# Substitutions in a nanobody against a Mesorhizobium extensin-like domain

The target is an extensin-like C-terminal domain-containing protein from an unclassified Mesorhizobium.

Target sequence: MACRSRLRARGVEFTEHAPVSDPTGCSVPHPLTVRSLGPGVELSPAAVLNCATAEAAAKLTAEVIAPAAKSILGSELVAIGNSSAYVCRPRNGTTKLSEHAFGNALDIGSFSLADGRSIAVTATSAPKDADFLARVRMTACGPFKTVLGPGTDADHAQHFHLDLAHRRSGATYCR

Starting nanobody, numbered sequentially along the chain: EVQLVESGGGVVQPGGSLRLSCVASRIIEDLSVMAWYRQTPGNQRDWLATIGRSGGKKYADSVKGRFTVSRDNAKNTVYLQMNSLRPEDTALYYCRDLLEDYWGQGTLVTVSS

Every structure here, and every verdict on binding, comes from computation rather than measurement.

## CDR2 and its neighbours near target E13 and E42

Round 1 tries S54→Y/L99→I, which is predicted to reduce binding. In the parent, here the starting design, S54 of CDR2 rests against target E13, while L99 of CDR3 grazes target S44, A79 and S112. The variant cannot be placed reliably on the target. The large ring or the branching of isoleucine close to the backbone may fit poorly, but the pair does not tell us which.

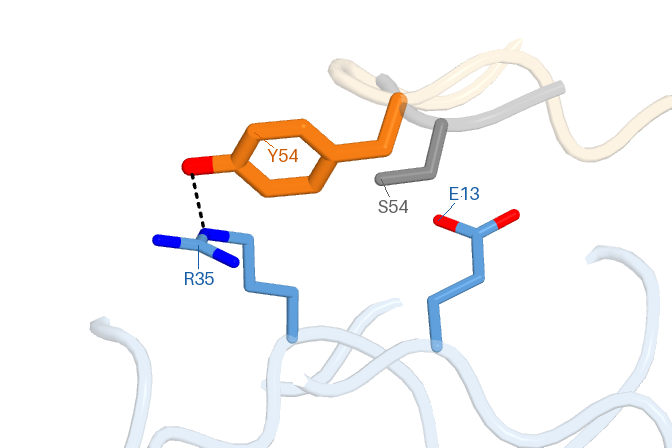
S54→Y beside target E13 and R35, with the old side chain in gray, the new one in orange and target residues in blue. The close-ups each come from a single predicted structure, whose polar contacts are dashed; the text follows the consensus of the predictions, so the two can differ.

In round 2, with G52→D, the binder may well bind the target far less avidly. G52 of CDR2 lies at the edge of contact with target E42, and the aspartate variant finds no dependable binding position. Bringing one negative charge up to another is a plausible cause.

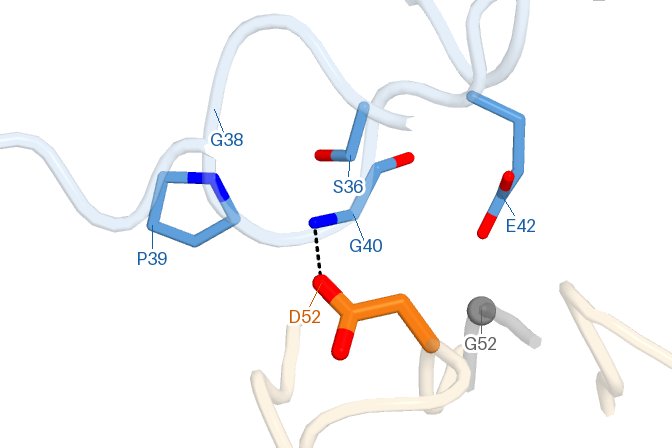
G52→D near target P39, G40 and E42.

After V33→P in round 3, the binder likely binds much more loosely. V33 of CDR1 leans on target E42, and with proline there the placement becomes uncertain. Proline restricts the backbone and removes its amide hydrogen, so it may distort the end of the loop.

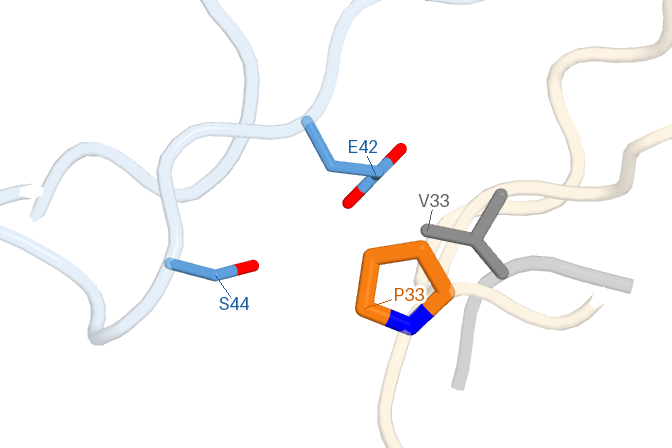
V33→P with target E42 and S44.

When you put G52→T/S54→I into the binder in round 4, predicted affinity falls. Both CDR2 substitutions add branched bulk, one near target E42 and the other against target E13. No trustworthy complex emerges to show whether either side chain is in the way.

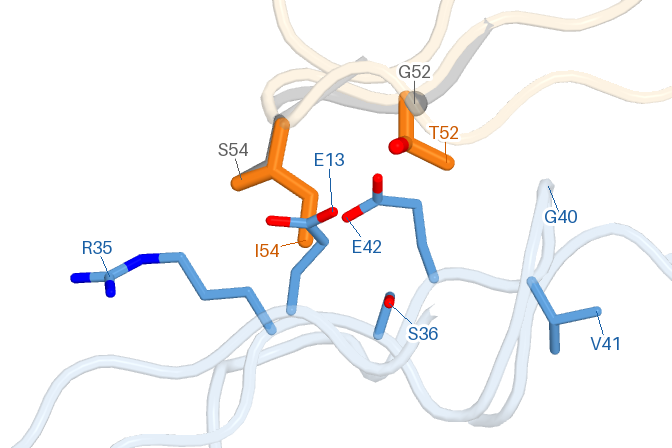
G52→T/S54→I, laid onto the parent's pose, near target E13, R35, G40 and E42.

The V33→F/R96→Q variant of round 5 looks, in the prediction, like a much worse binder than the parent. A large ring replaces the valine against target E42, and CDR3 loses an arginine that skims target A114, D115 and G116. The variant's position is unresolved. Crowding at binder position 33 and the loss of a positive charge near target D115 are both possible explanations.

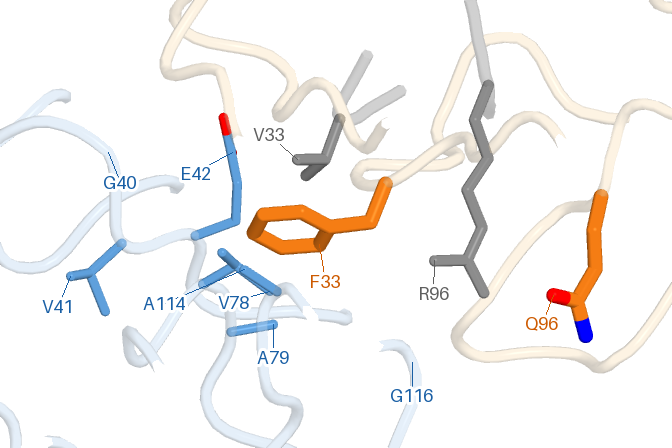
V33→F/R96→Q among target E42, V78, A114 and G116.

In round 6, G56→R is expected to reduce binding. G56 of CDR2 only brushes target G40, and the arginine variant has no clear docking arrangement. The long side chain may be awkward beside this target loop in the present pose, though the contacts do not establish a cause.

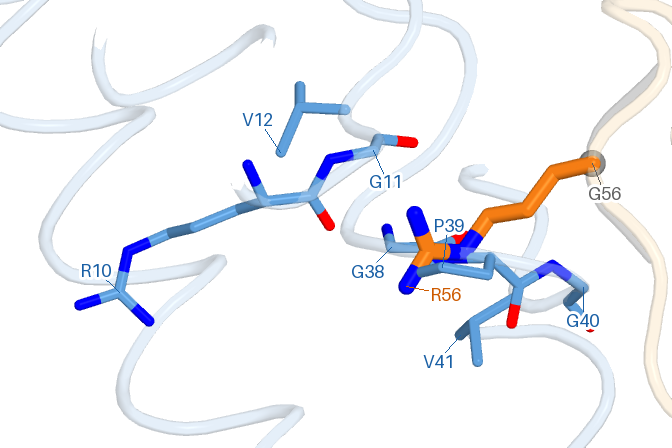
G56→R, laid onto the parent's pose, near target R10, P39 and G40.

## CDR3 beside target V78 and A79

With L98→T in round 7, the binder may well bind far less avidly. L98 sits against target V78, a pairing of two hydrophobic side chains that shields both from water. Threonine is shorter and more polar, and probably cannot provide the same cover. The variant yields no convincing complex.

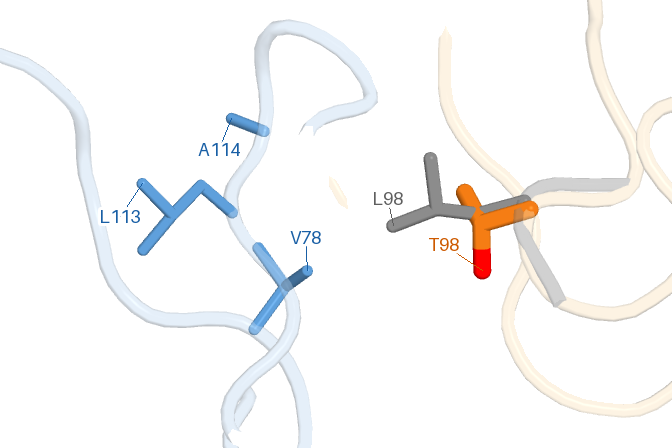
L98→T, laid onto the parent's pose, with target V78, L113 and A114.

After L99→E in round 8, the binder likely binds much more loosely, and its placement is again doubtful. L99 makes only light contact with target S44, A79 and S112, but none of these can balance a negative charge. Even at a glancing contact, glutamate may pay a price for giving up surrounding water.

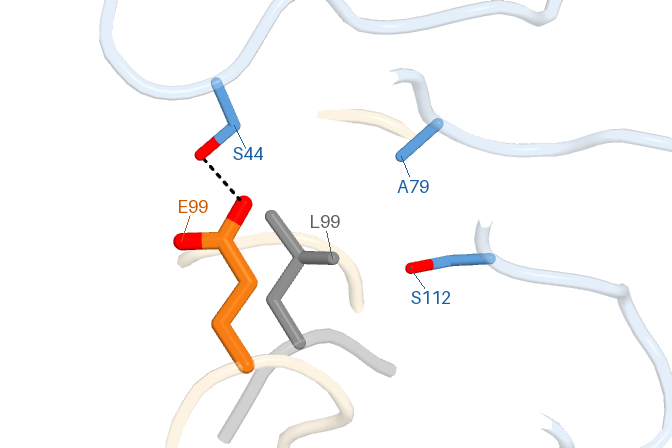
L99→E facing target S44, A79 and S112.

## The surface around target V78 and A114

When you put V33→K/T50→D into the binder in round 9, computed affinity falls steeply. In the parent, V33 meets target E42 and T50 of CDR2 meets target V78. Lysine could in principle pair with the glutamate, but the variant settles into no credible pose. Charge may be unwelcome so close to the target's valine, although neither substitution is tested alone.

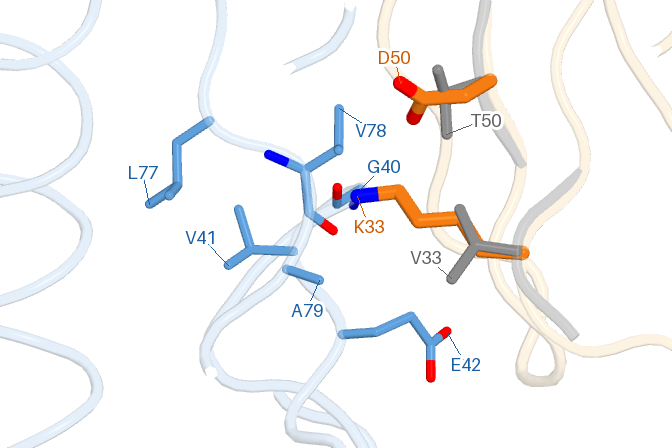
V33→K/T50→D, laid onto the parent's pose, near target E42, V78 and A79.

The K58→F variant of round 10 looks like a much better binder than the parent in the prediction. K58 of CDR2 lies against target G40 and E76, whereas F58 covers target E76, V78 and A114. A broad, rigid ring probably suits the nonpolar valine and alanine better than a flexible, charged chain does. The lysine's opposite charge to target E76 appears dispensable.

The whole pose shifts as well. Binder T50 leaves target V78 to settle against target A114 and hydrogen bond to its backbone. Binder R53 trades a backbone hydrogen bond with target E42 for close packing against it, and binder V33 loses its contact with that glutamate. The predicted gain may therefore owe something to this rearrangement. K58→F is carried forward in the new parent.

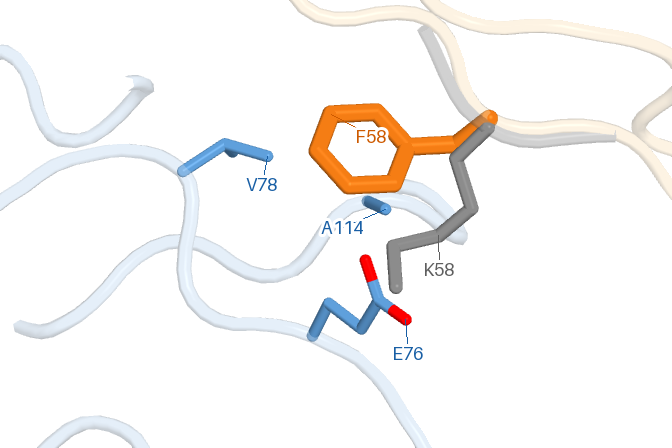
K58→F with target E76, V78 and A114, the old binder laid onto the new pose.

Round 11 brings L31→I/R53→Q, which is predicted to reduce binding sharply and leaves the complex ill defined. L31 of CDR1 has no consistent target contact, while R53 of CDR2 lies along target E42 and forms a salt bridge with it. Neutral glutamine cannot keep that charge pair. This is the more obvious suspect, but the change at binder position 31 may also contribute.

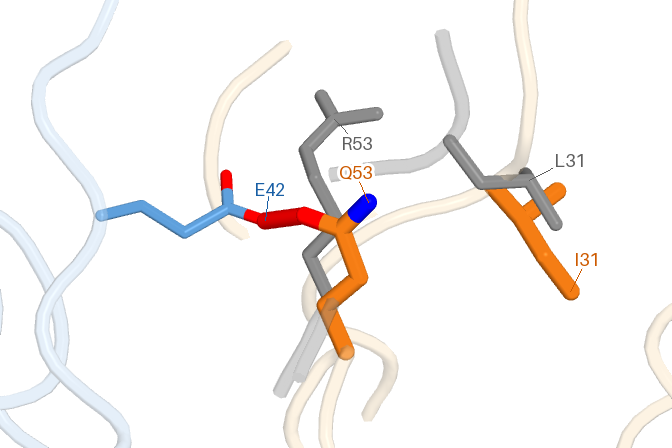
L31→I/R53→Q near target E42.

With T50→F/R53→G in round 12, the binder may well bind far less avidly. Phenylalanine lacks the hydroxyl that T50 can offer the backbone of target A114, and it needs much more room. Glycine removes the side chain that pairs with target E42. No reliable pose remains, and either loss could account for that.

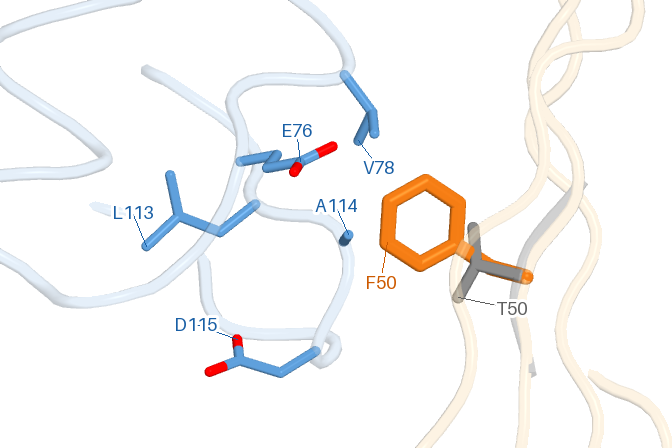
T50→F, laid onto the parent's pose, with target E76, V78, A114 and D115.

## CDR1 along target E42 to A46

After L31→E in round 13, the binder likely binds much more loosely. The leucine has no steady partner, and the glutamate only skirts target E42, L43, P45 and A46. Binder R53 loses its packing against target E42, but gains a backbone hydrogen bond to it and a salt bridge with target E13. Framework Y37 also gains a hydrogen bond to the backbone of target D115. These contacts do not readily explain the drop, although an acid near target E42 may be unfavorable.

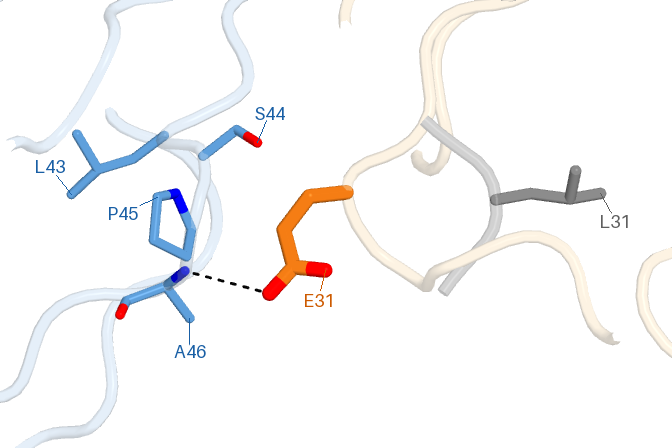
L31→E beside target L43, S44, P45 and A46, the old binder laid onto the new pose.

When you put V33→I/G56→K into the binder in round 14, predicted affinity rises. In this parent V33 rests on target V78, and the slightly longer isoleucine reaches both V78 and E42 of the target. K56 lightly touches target P39 and G40, where the glycine has no lasting contact. Binder S32 also gains a hydrogen bond to target E42.

Isoleucine keeps valine's branched, hydrophobic character and may simply fill the space better, but the credit belongs to the pair. Round 6 tested arginine at binder position 56 in a different parent, so it cannot tell us what lysine contributes here. Both substitutions are carried forward.

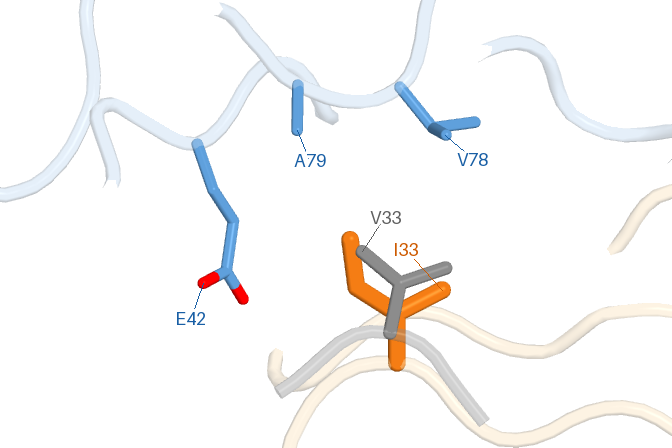
V33→I with target E42, V78 and A79.

Round 15 applies L31→E to this updated parent, and the variant looks like a worse binder in the prediction. Unlike the leucine, E31 hydrogen bonds to the backbone of target A46, and binder D30 gains a salt bridge with target R35. Binder S32, however, loses its hydrogen bond to target E42. Across two parents, this glutamate alters how the binder meets target E42, and the new polar contacts apparently fail to compensate.

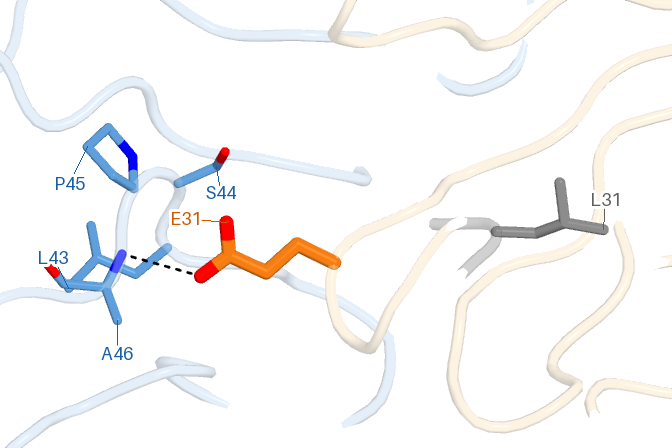
L31→E along target L43 to A46, the old binder laid onto the new pose.

## CDR3 and CDR2 around target A79, V78 and G116

In round 16, L99→F is expected to reduce binding greatly. L99 now nestles against target A79, whereas the phenylalanine lies against target S44 instead. Both side chains are hydrophobic, so shape is the likelier issue: the flat ring seems to give up a good nonpolar fit for a more polar neighbour.

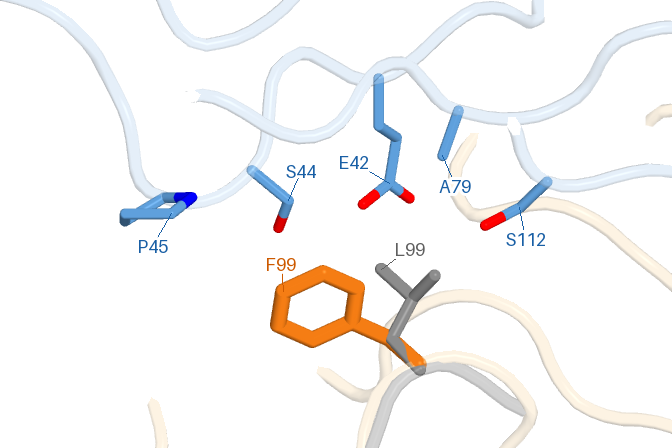
L99→F among target S44, A79 and S112.

With G52→L in round 17, the binder may well bind the target just as before. The glycine has no regular contact in this parent, and leucine reaches target G40 and V78. The added contact brings no clear predicted benefit, so the parent keeps G52. There is evidently room for a side chain in this pose, which suggests that aspartate's trouble in round 2 came from its charge or from the earlier pose.

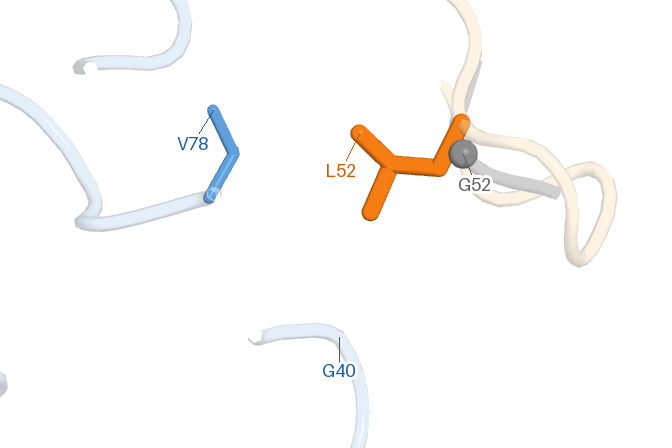
G52→L with target G40 and V78.

After S32→Y/L98→W in round 18, the binder likely binds much more loosely. In the parent, S32 hydrogen bonds to target E42 and L98 fits against target G116. Both give way to large aromatic rings, and the variant cannot be positioned with confidence. Overfilling one or both sites is a reasonable inference.

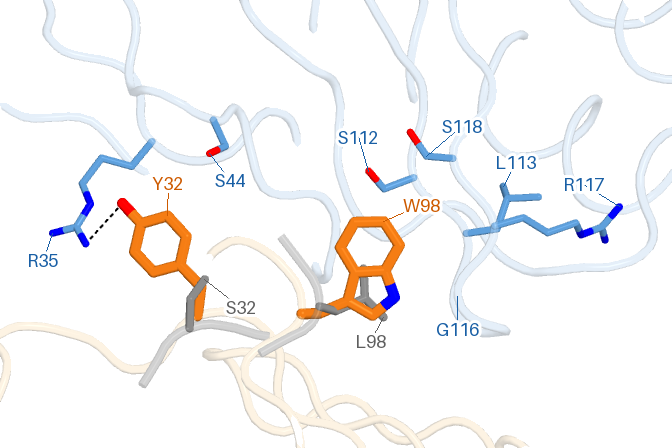
S32→Y/L98→W near target R35, S44, S112 and G116.

## What this target wants from a binder

The best design is the one from round 14. It carries V33→I/G56→K/K58→F, has a confidently modelled interface, and is predicted to bind far better than the starting nanobody.

Final sequence: EVQLVESGGGVVQPGGSLRLSCVASRIIEDLSIMAWYRQTPGNQRDWLATIGRSGKKFYADSVKGRFTVSRDNAKNTVYLQMNSLRPEDTALYYCRDLLEDYWGQGTLVTVSS

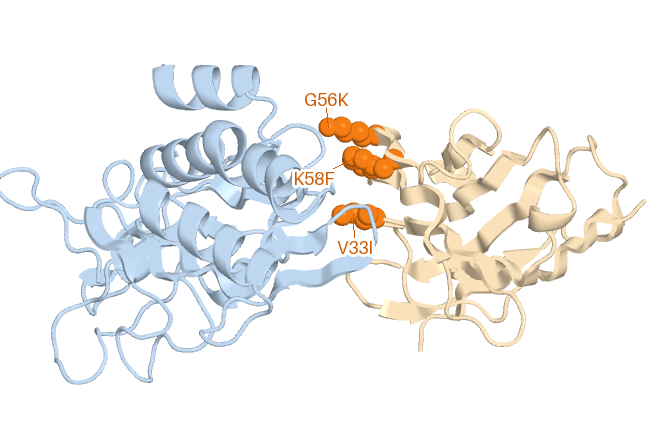
The whole final complex, with the target in pale blue, the binder in pale orange and the side chains that differ from the start as orange spheres.

The predictions favor hydrophobic cover over target V78 and A114. An aromatic ring at binder position 58 has the clearest support, since that substitution brings a large predicted gain by itself. Isoleucine at binder position 33 spans target V78 and E42, though its benefit is seen only together with K56. In CDR3, leucines are favored at positions 98 and 99, against target G116 and A79.

Around this patch, the predictions favor keeping a few well-placed polar groups. Target E42 takes a hydrogen bond from the small binder S32 and a salt bridge from binder R53, which also lies against target R35 despite their like charges. The backbone of target A114 hydrogen bonds with binder T50 and framework W47, and the tryptophan also rests against target A114 and D115. Substitutions at S32, T50 and R53 are tried only in pairs, so their individual importance is less certain.

The predictions disfavor acidic residues at binder positions 31, 52 and 99, proline at 33, threonine at 98 and phenylalanine at 99, as well as arginine at 56 in the starting design. Large rings at binder positions 32, 33, 50, 54 and 98 appear only in pairs that fare worse, which calls for caution. Extra contacts alone are a poor guide: the favored design matches side-chain shape to the target's nonpolar patch while keeping its partners for target E42 and A114 in place.